# Mutating a minibinder against a Bacillota GCN5-related N-acetyltransferase

The target is a GCN5-related N-acetyltransferase from Bacillota.

Target sequence: MKFEYLVEDQKYIPLIATWLHKEFVENFKPGISLENVVQKLYSHKKLEFPITIIAKEGDQCIGTVSLFENDFKGMKVKPWLASLIVDKQHRGTGIGKGLINEITNVALNMGYKKLYLRTEHAAEYYKKLGWLFIDKRTDDSGIETELFSKEIN

Starting binder: MFDNLTPRQREILEAFIERMRRSIEEFDEKSKGLEGEDYKEFQRAFIKDADLAQEEFRAKMKQ

Here is the predicted structure of the unmutated complex.
């Protein structure tokens, strides 16, 4: 399994857009089009937010994760782990943990000591991985979410 | 976002994004029930087509 920055291999953008739109946008954010998702992914970077890493097995992309400056307007903290997706045929194989470790290293190399995330459905997963629950809040769109942090070193 | 584009560049961008949207919708629909090597072959073909479309787009934006 190899990790790459999406910006360095942008032919994977349409696939990543398919996953992001299906997982996070289609049913929750009807004002955001697939076109918007694609265009935003072209702005993702290597040394500045937003950053996206993909996991590959050979030529197959099997997962993705991103690092954002902000992912919840009610908290003035950074950076945020977001958009974690493992391809359905590879779930339960440790790829999600590998992606978290890789994006953690990216955050560490940028000088951060703490990561944040929000989740609507995966709180128990992150608790089992040692993330600390902060609070349960509702965002500006009325979406209820659970906020977590983790010290990184 | 591609900001500060000429009208010609904006037209080229819009056509590219529309091509990507159609490819993504087709991939999503036709990959549903594919597994193993069939899925891998289909993803590989999708990525190859995306690569060619991006090369064409970048070339047109330079003209």
């Amino acid at each position: 399994m190899k990790f790459e920055y999406l910006v360095e291999d942008q032919k994977y953008i349409p696939l990543i857009a398919t996953w992001l739109h299906k997982e996070f946008v289609e049913n929750f954010k009807p004002g955001i089009s697939l076109e918007n998702v694609v265009q935003k992914l072209y702005s993702h970077k290597k040394l500045e937010f937003p950053i996206t890493i993909i996991a590959k097995e050979g030529d197959q992309c099997i997962g993705t994760v991103s690092l954002f400056e902000n992912d919840f307007k009610g908290m003035k903290v950074k950076p945020w782990l977001a958009s974690l997706i493992v391809d359905k045929q590879h779930r339960g194989t440790g790829i999600g943990k590998g992606l978290i470790n890789e994006i953690t290293n990216v955050a560490l190399n940028m000088g951060y000591k703490k990561l944040y995330l929000r989740t609507e459905h995966a709180a128990e997963y992150y608790k089992k991985l040692g993330w600390l629950f902060i609070d349960k809040r509702t965002d500006d769109s009325g979406i209820e979410t659970e906020l977590f942090s983790k010290e990184i070193n | 976002m591609f900001d500060n584009l000429t009208p010609r560049q904006r037209e080229i961008l819009e056509a590219f994004i529309e091509r990507m949207r159609r490819s993504i919708e087709e991939f999503d629909e036709k990959s549903k029930g594919l597994e193993g090597e069939d899925y891998k072959e289909f993803q590989r073909a999708f990525i190859k087509d995306a690569d060619l479309a991006q090369e064409e787009f970048r070339a047109k934006m330079k003209q």

All structures and outcomes here are computed predictions, and none has been tested experimentally.

## F16→I

F16, in the binder's first helix, packs against target Y42. With isoleucine there, the mutant is predicted to bind much worse. I16 makes no lasting contact with the target, probably because the shorter, branched side chain cannot reach the tyrosine ring.

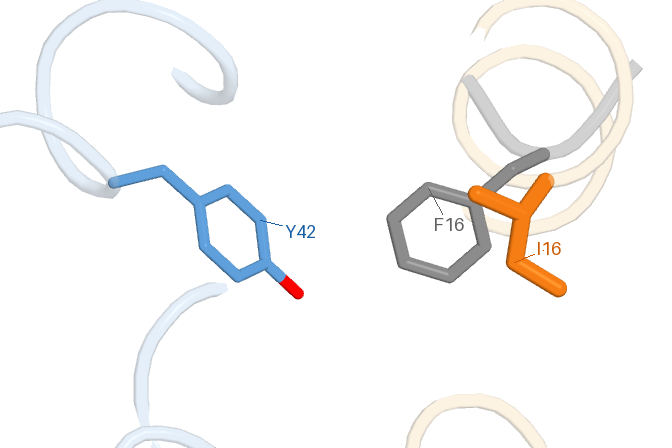
F16→I beside target Y42, with the old side chain in gray, the new one in orange and the target in blue. These views use one predicted model apiece and draw its polar contacts as dashes; only those that persist from model to model count as bonds in the text.

## R21→T/Y39→Q

R21, in helix 1, packs against target E35 and forms a salt bridge with it. Y39, in helix 2, hydrogen-bonds to target D87 and lies against D87 and Q89. Predicted binding falls sharply. T21 touches target L34 and E35 without the salt bridge, while the new glutamine only grazes target Q60 and Q89. Losing the tyrosine's contacts is a plausible cause, but the two mutations cannot be separated.

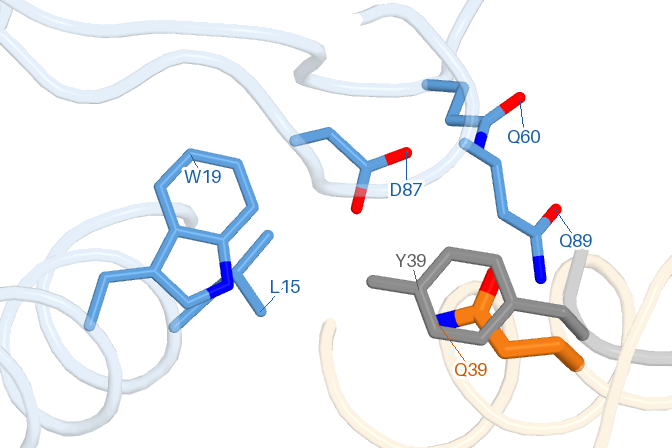
Y39→Q with target L15, W19, Q60, D87 and Q89.

## E18→R/M20→Q

Both positions are in helix 1, where E18 sits near the like charge of target E35 and M20 packs on target P14. This pair is predicted to bind better and becomes the parent sequence. R18 has no stable contact, Q20 hydrogen-bonds to target Y42, and binder R21 now also touches target L34. The gain could come from relieving the repulsion, from the new hydrogen bond, or both.

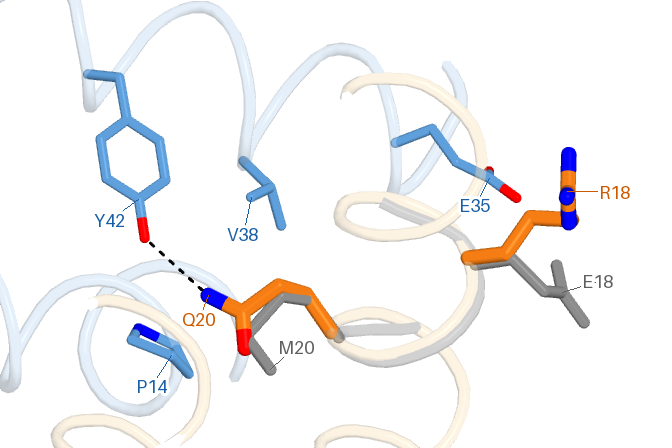
E18→R/M20→Q with target P14, E35, V38 and Y42.

## I47→D

I47, in helix 2, packs against target K11, Y12 and L15. Aspartate is predicted to bind far worse. The binder no longer has a reliable placement, so there are no new contacts to read. Putting a carboxylate into a largely hydrophobic contact would be expected to cost both packing and hydration.

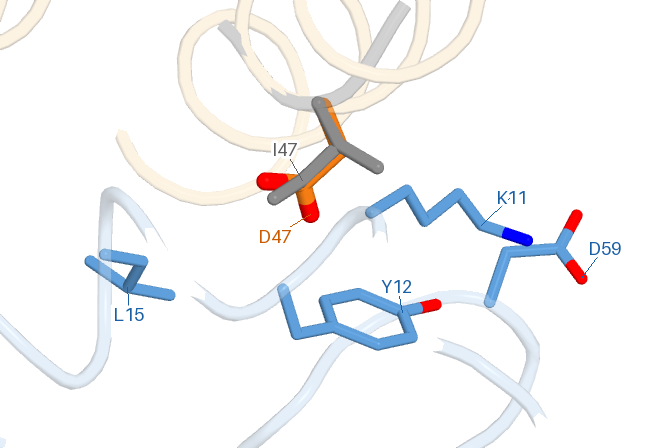
I47→D with target K11, Y12, L15 and D59.

## K40→R

K40, in helix 2, rests on target Q60 and shares a backbone hydrogen bond with it. Predicted binding is essentially unchanged, so the parent sequence keeps lysine. R40 makes the same contacts, as one might expect when a long basic side chain replaces another and the hydrogen bond involves the main chain.

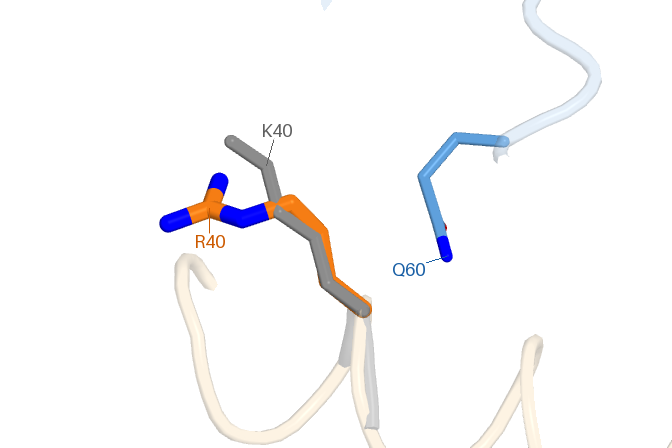
K40→R beside target Q60.

## E35→M/Q54→F

The binder's E35, in the loop between its helices, packs on target Q89. Q54, in helix 2, packs on target Q10 and Y42 and hydrogen-bonds to Y42. The double mutant is predicted to bind much worse. M35 hardly reaches Q89, and F54 keeps the packing without the hydrogen bond. Binder M1 also leaves target Y42, and binder R58 loses its hydrogen bond to target Q10. The missing polar contacts may matter, though either mutation could be responsible.

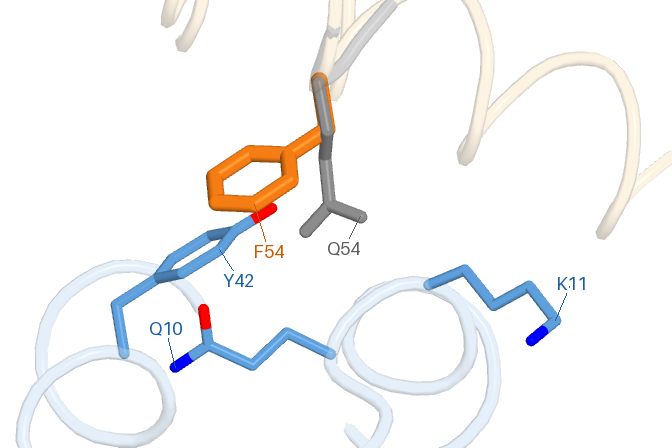
Q54→F with target Q10, K11 and Y42.

## F46→R

F46, in helix 2, covers target P14 and L15. Arginine brings a large drop in predicted binding. The model cannot place this binder with confidence, and the likely reason is that a charged group is a poor partner for two nonpolar side chains.

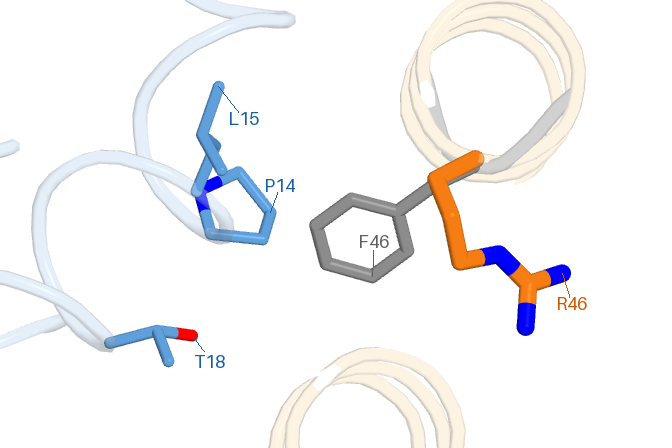
F46→R with target P14, L15 and T18.

## I17→R

I17, in helix 1, packs against target E35. The arginine mutant is predicted to bind far worse than the parent sequence. Despite its opposite charge, R17 only brushes target E35 and Q39. Binder F2 and F16 also come off target Y42, and R21 off target L34, suggesting that nonpolar packing at position 17 helps seat this part of the binder.

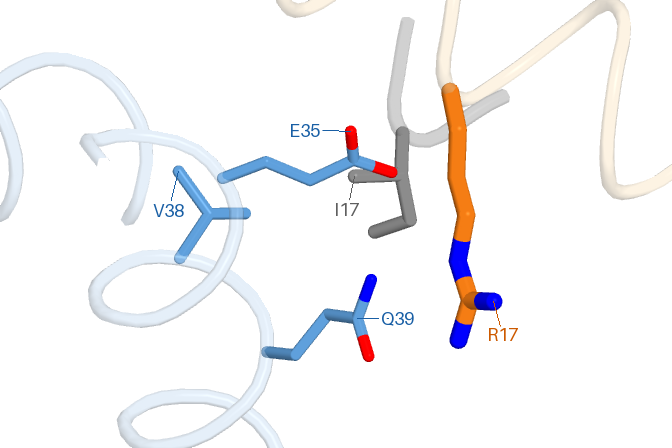
I17→R with target E35, V38 and Q39.

## Q43→F/D51→Q

In helix 2, Q43 packs on target L15 and Q60 and hydrogen-bonds to the backbone of target C61, while D51 lies against target K11. Together the mutations are predicted to weaken binding greatly, and no dependable complex emerges. Phenylalanine cannot make the bond to C61, and glutamine removes a negative charge beside a lysine. Either could contribute.

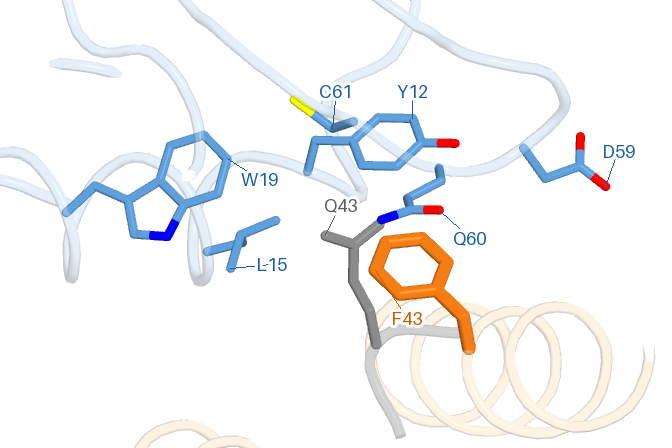
Q43→F with target Y12, L15, W19, D59, Q60 and C61.

## I17→L/K40→R

This mutant changes I17, which touches target E35, and K40, which contacts target Q60. It is predicted to bind better, and both mutations enter the parent sequence. L17 packs on target E35, V38 and Q39, and R40 keeps the Q60 contacts, although binder Y39 stops packing on target D87. Since K40→R alone made little difference, leucine probably supplies the gain, its branch farther from the backbone giving a better fit to this helix.

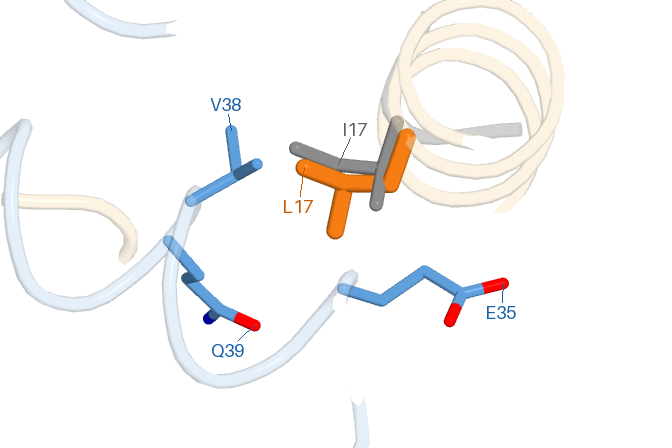
I17→L with target E35, V38 and Q39.

## K32→Y

Loop residue K32 was near target K22 in the starting design but has no persistent contact in the parent sequence. Tyrosine is predicted to bind about as well and is not carried forward. Y32 does not engage the target either, so this position seems to contribute little.

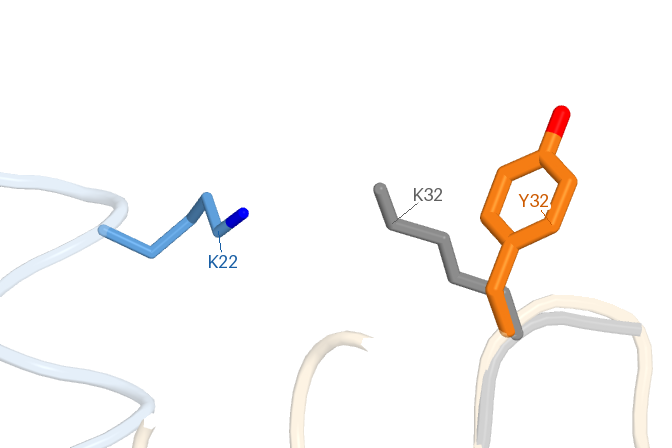
K32→Y near target K22.

## Q54→T

Here Q54, with its packing on target Q10 and Y42 and its hydrogen bond to Y42, is changed alone. Predicted binding is much worse. T54 still hydrogen-bonds to Y42 but loses both packing contacts. The bond by itself appears insufficient, and glutamine's length probably matters too.

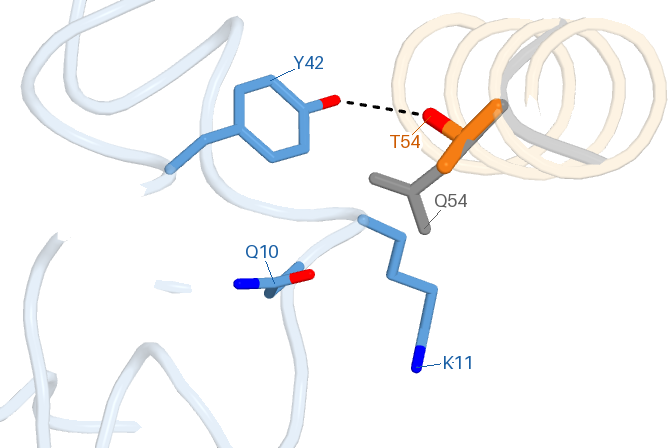
Q54→T with target Q10, K11 and Y42.

## R21→F

R21 now packs on target L34 and E35 and retains its salt bridge to E35. With phenylalanine, the binder is predicted to bind far worse. F21 touches only L34, and binder L17 loses target V38, although binder Q54 gains hydrogen bonds to the backbone of target Q10 and K11. The salt bridge is gone, but the shifts elsewhere suggest that the rigid ring may be disturbing how the binder sits.

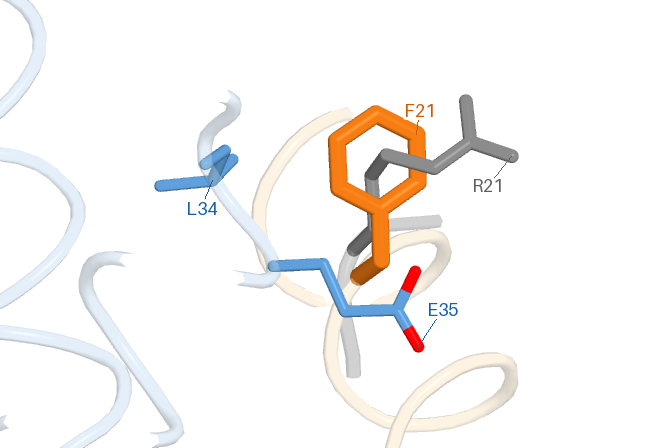
R21→F with target L34 and E35.

## Q54→A

Alanine cuts back the Q54 side chain that spans target Q10 and Y42. The mutant is predicted to bind worse. A54 makes only a glancing contact with Y42, consistent with a need for both reach and a polar tip. The contacts do not explain why it loses less than threonine, which kept the hydrogen bond.

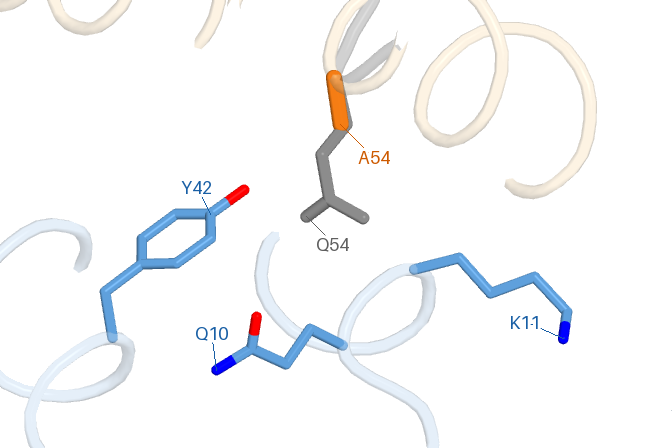
Q54→A with target Q10, K11 and Y42.

## F46→H

The F46 ring on target P14 and L15 is exchanged for an imidazole. The predicted loss of binding is large. H46 scarcely meets either residue. Binder Y39 regains its packing on target D87, but binder G36 loses a backbone hydrogen bond to target Q89, and binder R44 loses its packing and salt bridge with target D59. Taken with the arginine result, this suggests the patch needs a large hydrophobic partner, and aromaticity alone is not enough.

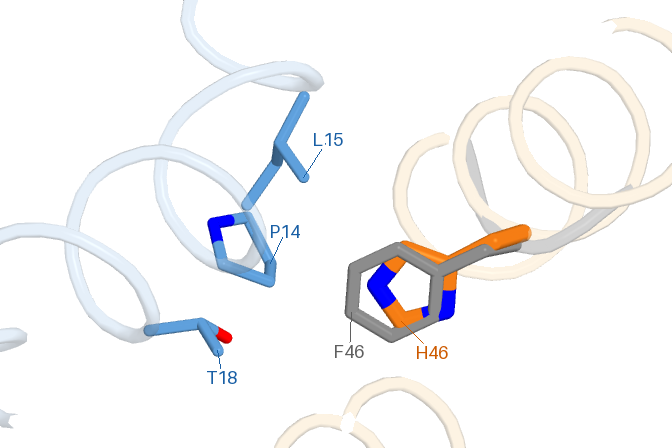
F46→H with target P14, L15 and T18.

## A50→S/Q54→S

A50, in helix 2, sits against target P14, one turn from Q54 and its contacts with target Q10 and Y42. Two serines are predicted to bind much worse. S50 stays on P14 and adds a hydrogen bond to the backbone of target K11, while S54 barely reaches Y42. Shortening residue 54 was already costly, so it may account for the loss, and the effect of S50 remains unknown.

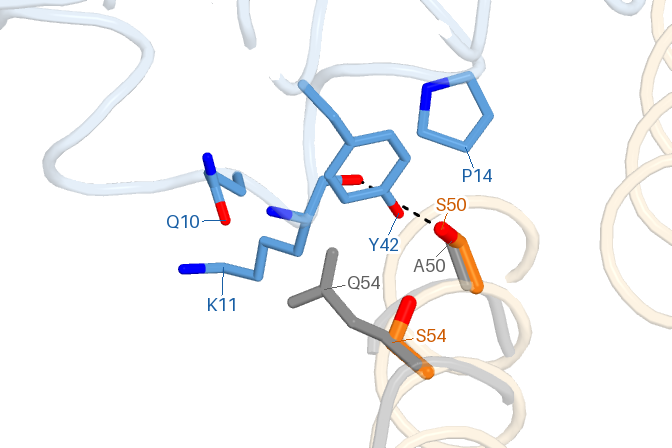
A50→S/Q54→S with target Q10, K11, P14 and Y42.

## Q20→N/F27→L

In the current parent sequence, Q20 only skims target P14, V38 and Y42, and F27, farther along helix 1, packs on target L15. Predicted binding stays about level, and neither mutation is kept. N20 packs on target V38 and L27 on target T18. The new contacts may simply make up for the old ones.

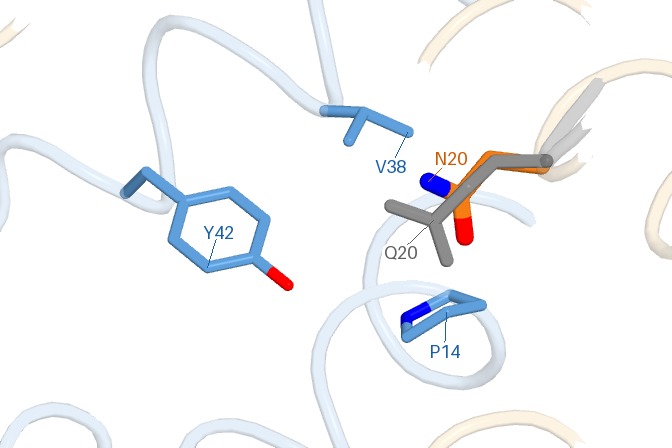
Q20→N with target P14, V38 and Y42.

## Y39→K/Q54→R

Y39 hydrogen-bonds to target D87 and packs on target Q89, while Q54 engages target Q10 and Y42. This mutant is predicted to bind far worse. K39 forms a salt bridge with D87 and stays on Q89, and R54 keeps the packing but lacks the hydrogen bond to Y42. Binder G36 also loses its bond to Q89, and binder Q43 its packing on target Q60. The new ion pair apparently cannot offset these losses, which cannot be assigned to one mutation.

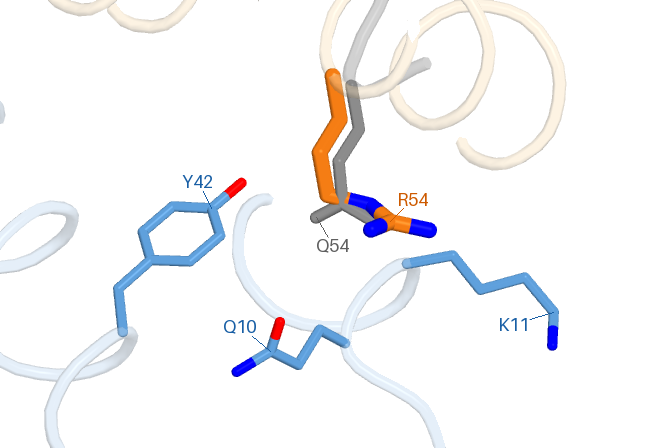
Q54→R with target Q10, K11 and Y42.

## R21→A

Alanine replaces R21, which packs on target L34 and E35 and pairs with the E35 charge. The mutant is predicted to bind better and becomes the parent sequence. A21 still packs on both residues, so the salt bridge appears dispensable. A small, helix-favoring residue may let the helices settle together in a way phenylalanine does not. The earlier threonine also touched both residues, but Y39→Q obscures its effect.

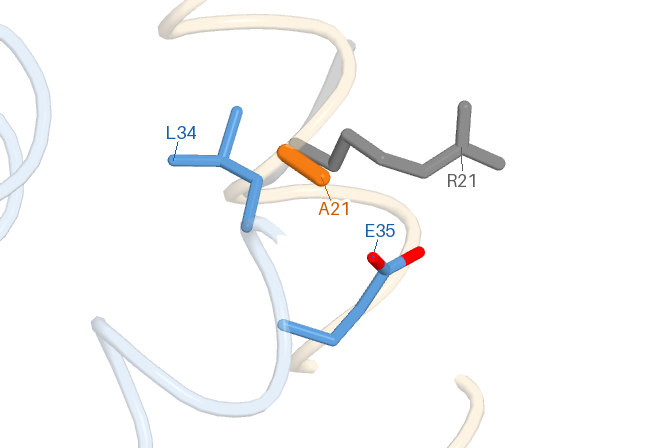
R21→A with target L34 and E35.

## I17→L/E18→R/M20→Q/R21→A/K40→R

The best design carries these five mutations. It has a confidently modelled interface and is predicted to bind far better than the starting binder.

Final binder: MFDNLTPRQREILEAFLRRQARSIEEFDEKSKGLEGEDYREFQRAFIKDADLAQEEFRAKMKQ

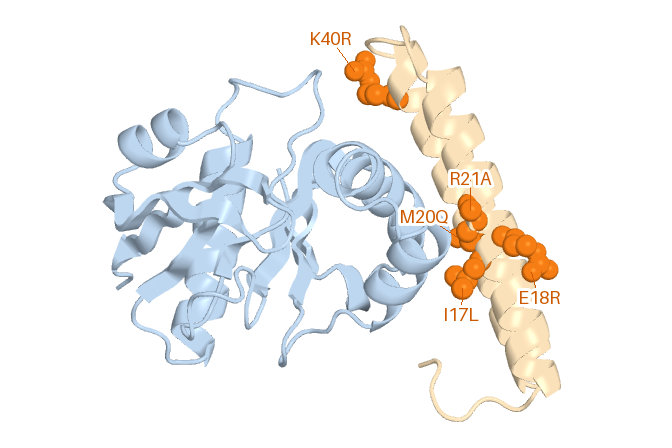
The final complex, with the target in pale blue, the binder in pale orange and the mutated side chains as orange spheres.

## What the predictions favor for this target

The predictions favor hydrophobic side chains against the target helix bearing K11, Y12, P14 and L15. Binder F46 and I47 fill this role, with I24, F27 and A50 packing around them. Charge at 46 or 47, or even histidine at 46, is strongly disfavored.

Along the target helix from L34 to Y42, the preferred binder residues are phenylalanine at 16, leucine at 17 and alanine at 21. Target E35 seems better served by close packing than by an opposing charge, and a nearby acid at binder position 18 may be unhelpful. Arginine at 17, phenylalanine at 21 and isoleucine at 16 are all best avoided.

The polar contacts appear to need a precise fit. Glutamine at binder position 54 both packs on target Q10 and Y42 and hydrogen-bonds to Y42, and every mutant replacing it is predicted to bind worse. Binder Y39, bonded to target D87, and Q43, bonded to the backbone of target C61, also look worth keeping, though they were changed only in pairs. Positions 32 and 40 tolerate the substitutions tried. Throughout, the predictions give little reason to trade snug packing for an extra salt bridge or hydrogen bond.